User: The target is glutathione transferase from leotiomyceta.

Target sequence: MVLKLYGSAMSTSRVLVTILEEELPYELILIDIAKGDQKTEVYKKLQPFGKVPVLDDDGFIMFESRAICKYLARKYHSGAELIPEGDDEAYGRFEQACSIEQSYFAAAAETIGTELMIKPMKGLGTPDEARVAQAEQDLDTVLAVYDKTLASQRYLVGNELTLADLFHLPNGAALIAGRWKEVFKKYPNAEKWFRGLQERESWVKAAGEAGTIL

Starting minibinder: GENAFEAALSAFFKFPDAANNGTTGNSDDDELFNDLGDLSDEVELDDGIDFEEMIDVFFEFQRRYRRRRRRRRRRHRDDDDDDFRRFRRRR

Computed backbone of the complex, before any changes:
């Protein structure tokens, strides 16, 4: 049996990159979010919040893309070692970096996307300019912190790639494809690090299969 | 509506609001905005959509747009465009 991954382009890309880094066979089952296919009662038996992605690993169903990635990296170990093993401090730094990605980097991207895309497209009003400005400052702050860290090490947790790095790919790629590539250019170590992530075969293939702009 | 979708794409993804620009000699940009407007009518955005899901909608539109352009080019038999068309997309 192969892994089954339910979702769409960006929503699956964090998991798909991990699957490809681990060299795992998979089947992508496309969910048409524009039609609301994730909202059906049949789909909600797999994901009760009506969201993507969902993993089916031989009948084991789970969701939350970051949790899926950690499950796969821990269970399979068939490619890169993406979670530090045997060192409590390295694991602690790894979990800290994962938490920073979600709480600082992704949170800033989510606010920008909500105000500039979701609100206008749903007719919920014009963007809240103060909220956008704060999120752009938060993005600047986290990239400044990353830039200092990456001045002396290759990746966010050390000199080996982990999931903490890869988790940035979907939101980071969207921000760079949008208007925020200039924020990355302010921080040359962070920019070099993220461009290196985008150049990985796993991301090139994941983005290519989803039709995502690299 | 359509203007909101185009405005959101322009604000986030750098798609120009070129429908009023009177683009001369580059009909691909005018067709892009028209195609995106047409595609936006096909979307049912749920109340709980988040940013990653919204990006998925955008990439699905980009894919459908590329498919529509291939079909239009195939239907124009006077058009001998087996040629590489990357220059049109740069503009």
């Amino acid at each position: 049996m192969v892994l089954k991954l339910y979702g769409s382009a960006m929503s699956t890309s964090r998991v798909l990159v991990t699957i490809l880094e681990e060299e795992l066979p998979y089947e992508l089952i496309l969910i048409d979010i524009a039609k609301g296919d994730q909202k059906t009662e049949v789909y909600k038996k797999l994901q009760p919040f009506g969201k993507v992605p969902v993993l089916d690993d031989d009948g084991f169903i789970m969701f939350e893309s970051r949790a899926i990635c950690k499950y796969l990296a821990r269970k399979y170990h068939s490619g890169a070692e993406l979670i530090p093993e045997g060192d409590d401090e390295a694991y602690g730094r790894f979990e800290q970096a994962c938490s920073i990605e979600q709480s600082y980097f992704a949170a800033a991207a989510e606010t920008i996307g909500t105000e500039l895309m979701i609100k206008p497209m749903k007719g919920l009003g014009t963007p809240d300019e103060a909220r956008v400005a704060q999120a752009e400052q938060d993005l600047d702050t986290v990239l400044a912190v990353y830039d200092k860290t990456l001045a002396s090490q290759r990746y966010l947790v050390g000199n080996e790639l982990t999931l903490a790095d890869l988790f940035h790919l979907p939101n980071g790629a969207a921000l760079i494809a949008g208007r925020w590539k200039e924020v990355f250019k302010k921080y040359p170590n962070a920019e070099k690090w993220f461009r290196g992530l985008q150049e990985r075969e796993s991301w090139v293939k994941a983005a290519g299969e989803a039709g995502t702009i690299l | 509506g359509e203007n909101a979708f185009e405005a959101a794409l322009s604000a986030f993804f750098k798609f120009p609001d070129a429908a009023n620009n009177g683009t001369t000699g580059n009909s691909d940009d005018d067709e892009l905005f028209n195609d995106l407007g047409d595609l936006s009518d096909e979307v049912e955005l749920d109340d709980g959509i988040d940013f990653e899901e919204m990006i998925d909608v955008f990439f699905e539109f980009q894919r459908r747009y590329r498919r529509r352009r291939r079909r239009r080019r195939r239907r124009h038999r006077d058009d001998d465009d087996d040629d590489f068309r990357r220059f049109r997309r740069r503009r």

Reply: All structures and changes in binding described here are predictions, not measurements.

User: The first step is F12I/F51K. Binder F12 rests against target I112, M117, A174 and W180, and F51 against target A109, E110, G113 and A174. What happens?

Reply: The pair is expected to reduce affinity, and the binder's placement becomes uncertain. Removing two rings from largely nonpolar surfaces may be the cause.

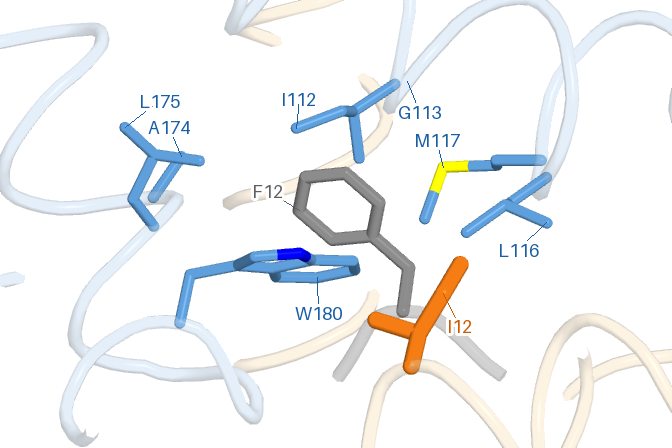
F12I near target I112, M117 and W180, with the old side chain gray, the new one orange and target residues blue. In every panel, a dashed line is a polar contact in that particular model; a bond that most other predictions lack is treated as absent in the text.

User: What about E53G? Binder E53 contacts target I33 and V52 and forms a salt bridge with target K51.

Reply: This is predicted to be deleterious, with no reliable pose. Glycine offers neither charge nor side-chain packing, and may loosen the helix.

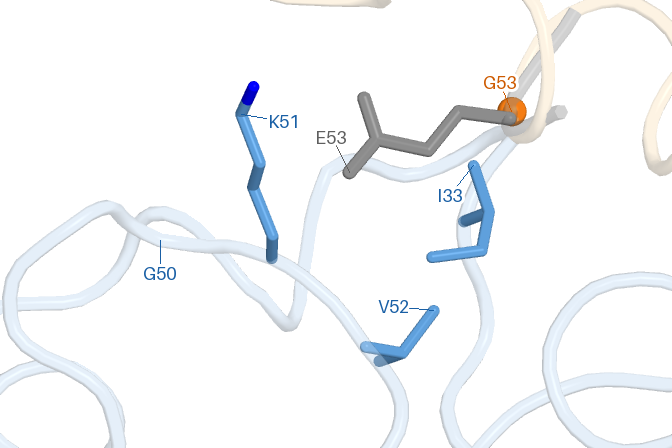
E53G beside target I33, K51 and V52.

User: In D47E/V57E, binder D47 starts out paired with target K122, and V57 touches target A34.

Reply: Affinity is expected to fall. The model cannot place this variant confidently, so contacts do not reveal which mutation is responsible.

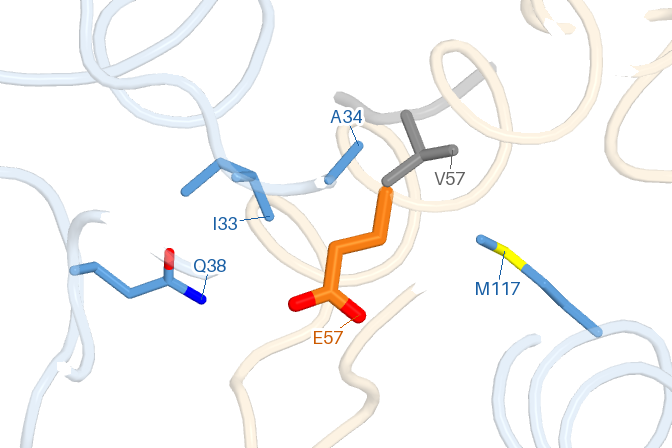
V57E near target I33 and A34.

User: And G48D/E52F? Binder G48 hydrogen-bonds through its backbone to target K51, while E52 forms a salt bridge with target R14.

Reply: The combination is predicted to be beneficial and becomes the reference. D48 keeps the backbone bond and adds a salt bridge to target K39, while F52 settles against target M10, P170 and N171. Binder D46 gains a hydrogen bond to target Q38, and D47 swaps its salt bridge to target K122 for a backbone bond. Either the new charge pair or the ring's packing could explain the gain.

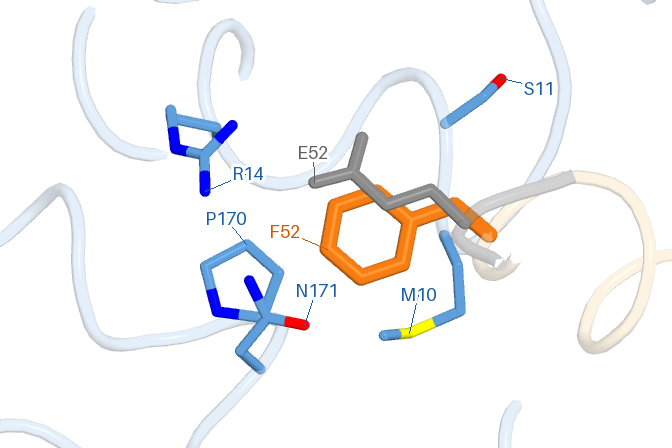
E52F among target M10, R14, P170 and N171.

User: How does D47W fare? This binder loop residue now holds target K122 through its backbone.

Reply: It is expected to reduce affinity. The backbone bond survives, but binder D46 loses its bond to target Q38, and D48 its salt bridge to target K39. The bulky ring probably disturbs the loop, so a substitution can cost its neighbors their contacts.

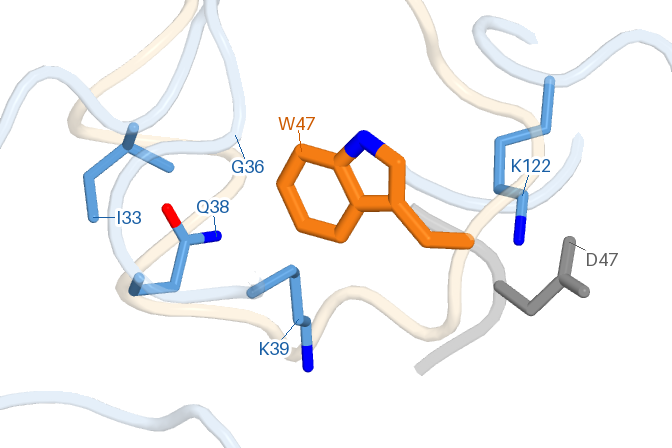
D47W near target Q38, K39 and K122.

User: Take D46Q/E53I. Binder D46 contacts target Q38, K39 and K122, and E53 lies against target I33 and pairs with target K51.

Reply: The prediction is strongly deleterious, and no dependable pose emerges. Both mutations remove a negative charge near target lysines, though this step cannot separate their effects.

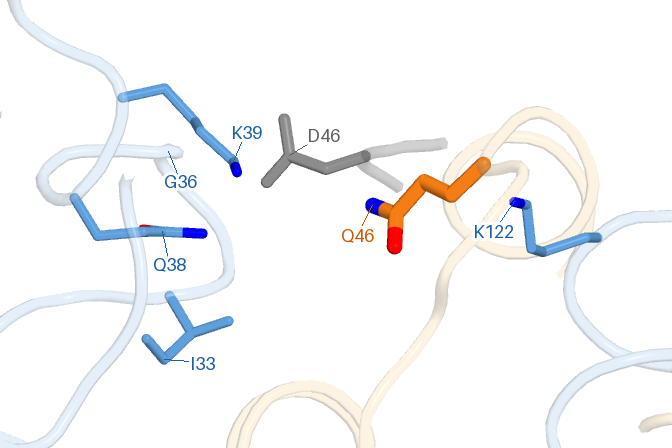
D46Q, with the variant laid onto the earlier design's pose, near target Q38, K39 and K122.

User: What of P16A/A19L? Neither of these residues in the binder's first helix touches the target consistently.

Reply: Together they are expected to enhance affinity, and both carry forward. A16 meets target M117, L19 reaches target P120 and M121, and binder N20 also touches P120, although binder F13 leaves target A177. Leucine may cover more nonpolar surface, and replacing proline may steady the helix.

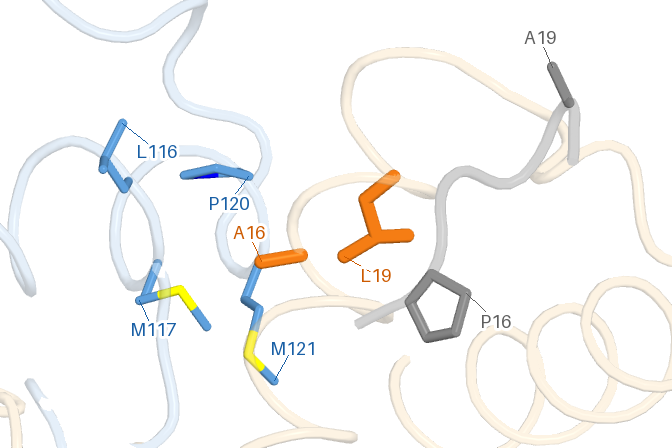
P16A/A19L, with the old binder laid onto the new pose, beside target M117, P120 and M121.

User: Next is D56S. Binder D56 hydrogen-bonds to the backbone of target A9, M10 and S11 and to the S11 side chain, and touches target S8 and I33.

Reply: A loss of affinity is predicted. Serine bonds only to target S8 and the M10 backbone, and binder D47 regaining its salt bridge to target K122 does not compensate. A carboxylate likely suits this loop because it can accept several hydrogen bonds at once.

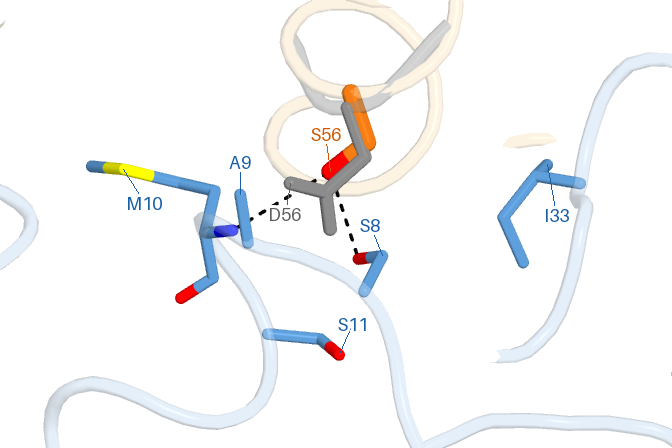
D56S beside target S8, A9, M10 and S11.

User: And F12H/F52W? Binder F12 now contacts only target M117, and F52 sits against target M10, P170 and N171.

Reply: These are expected to reduce affinity sharply, leaving the pose unresolved. Histidine may be too polar or tryptophan too large, but neither is isolated.

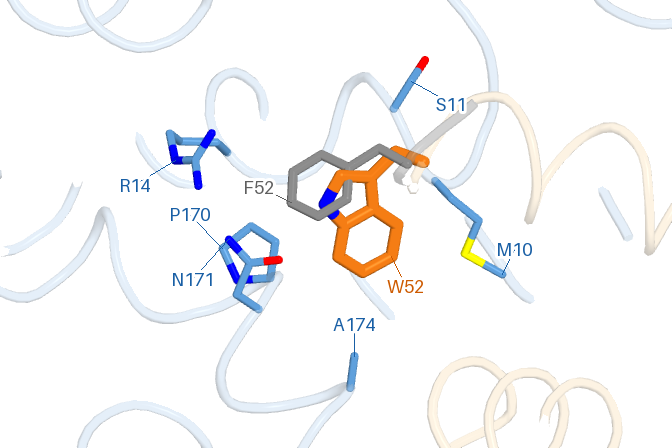
F52W among target M10, P170 and N171.

User: What does F12Y/F51I do? Binder F12 leans on target M117, and F51 on target G113 and A174.

Reply: It is predicted to be neutral, so the reference stays. Y12 touches target M117 and M121 and hydrogen-bonds to the M117 backbone, while I51 contacts target G113, M117 and I118. Both retain nonpolar packing, which may be why the pair is tolerated.

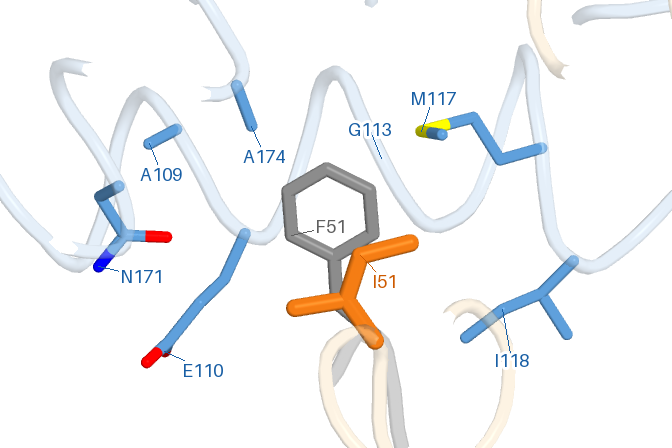
F51I near target G113, M117, I118 and A174.

User: In F12M/F15R, the original binder rings touch target M117 and M121, respectively.

Reply: Little change in affinity is expected, and the reference is kept. M12 still meets target M117, R15 finds no lasting partner, and binder L19 slips off target M121. Those lost contacts apparently matter little here.

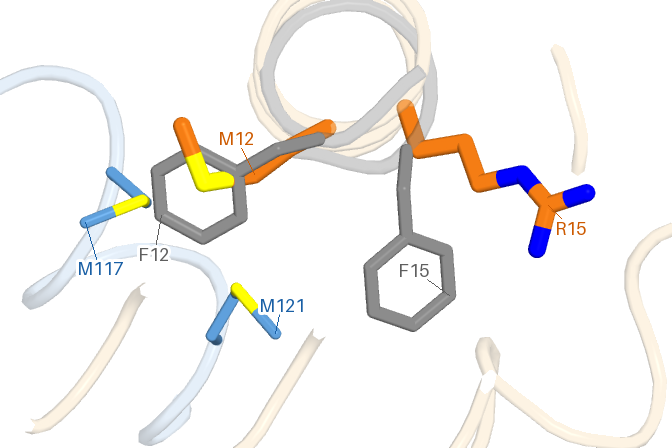
F12M/F15R beside target M117 and M121.

User: What about E53I alone, at the binder glutamate that touches target I33 and pairs with target K51?

Reply: It is predicted to be strongly deleterious, with no trustworthy placement, so it could account for the D46Q/E53I result by itself. Glycine and isoleucine both fare poorly here, suggesting that the charge matters and nonpolar bulk cannot replace it.

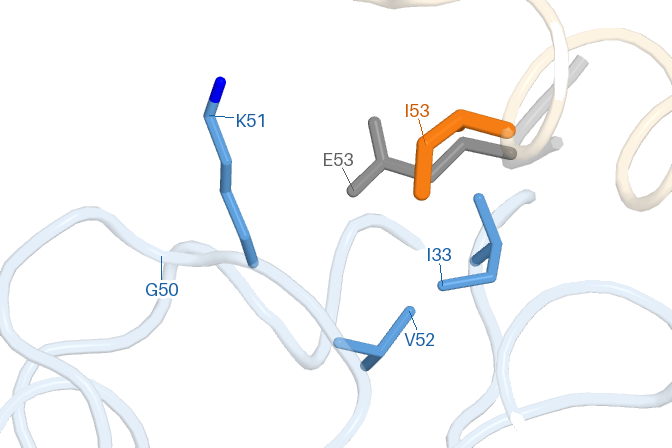
E53I beside target I33, K51 and V52.

User: Consider A16Y/D50W. Binder A16 touches target M117, and D50 forms a salt bridge with target K51.

Reply: Expected affinity drops steeply, and the binding arrangement is uncertain. Crowding at position 16, the lost charge at 50, or both could be responsible.

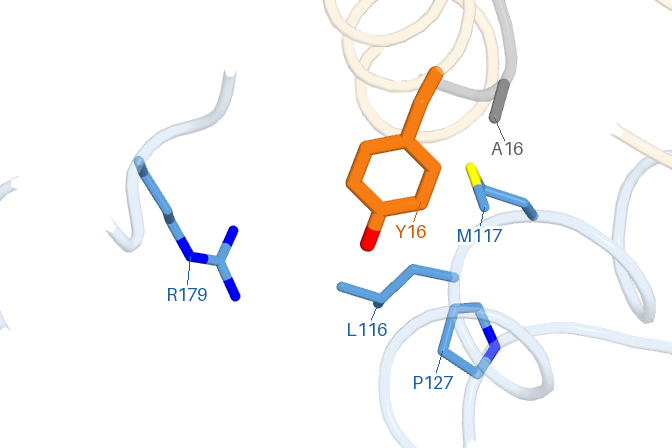
A16Y near target L116, M117 and P127.

User: How about F13W? Binder F13 currently lies against target M117, A174, G178 and W180.

Reply: This mutation is expected to enhance affinity and joins the reference. W13 contacts target I112, L116, A177, G178 and W180 and hydrogen-bonds to the backbone of target A174. Binder N20 also gains a bond to the backbone of target L116. The larger ring probably fills this nonpolar pocket better, while its NH supplies a donor that phenylalanine lacks.

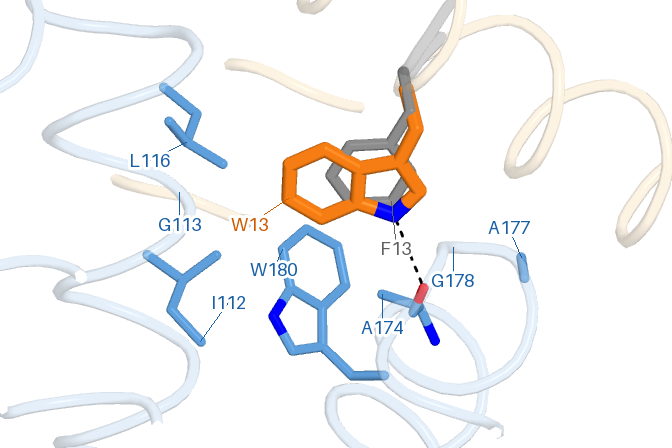
F13W among target I112, L116, A174 and W180.

User: And N3T/L9M? Binder N3 only grazes target A207, and L9 rests on target A173 and A174.

Reply: The predicted effect is neutral, leaving the reference unchanged. T3 makes no persistent contact, and M9 shifts to target A174 and A177, while binder W13 loses A177. This looks like an even exchange of nonpolar contacts.

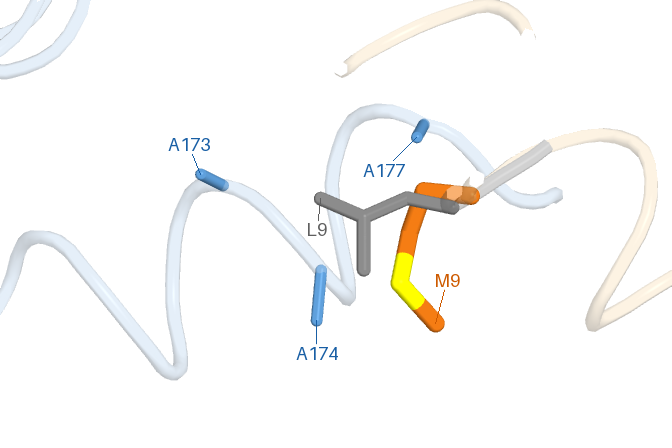
L9M beside target A173, A174 and A177.

User: Which design comes out best, and what does this target want?

Reply: The best carries F13W/P16A/A19L/G48D/E52F. It has a confidently modelled interface and is expected to bind far more strongly than the start.

Final sequence: GENAFEAALSAFWKFADALNNGTTGNSDDDELFNDLGDLSDEVELDDDIDFFEMIDVFFEFQRRYRRRRRRRRRRHRDDDDDDFRRFRRRR

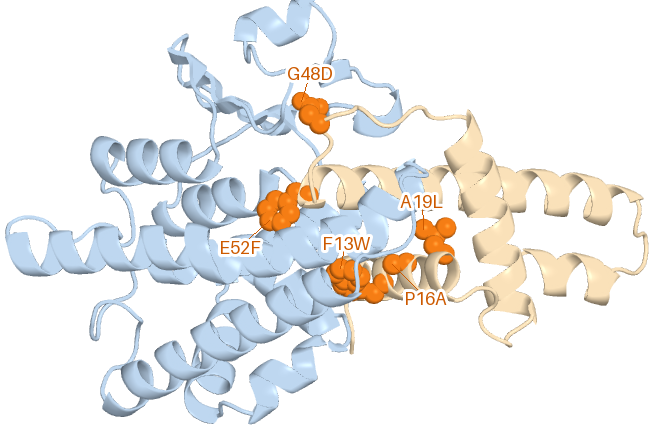
The final complex, with the target pale blue, the binder pale orange and side chains that differ from the start as orange spheres.

The predictions favor nonpolar packing combined with well-placed acidic residues. On the binder's first helix, they favor tryptophan at 13 in the pocket around target I112, L116 and W180, and alanine at 16 with leucine at 19 along target M117 and M121. Phenylalanine at binder 52, against target M10 and P170, is favored together with aspartate at 48, facing target K39.

The clearest polar preferences are binder E53, paired with target K51, and D56, bonded to the target's A9 to S11 loop. Binder D46 and D50 also meet target lysines, though neither is changed alone. Binder positions 9, 12, 15 and 51 tolerate some substitutions, judging from paired mutations.

The predictions argue against stripping the charge from binder 53 or 56 and against tryptophan at 47. Lysine at 51, histidine at 12, glutamate at 57, tyrosine at 16 and tryptophan at 50 or 52 also warrant caution, although each appears only within a deleterious pair.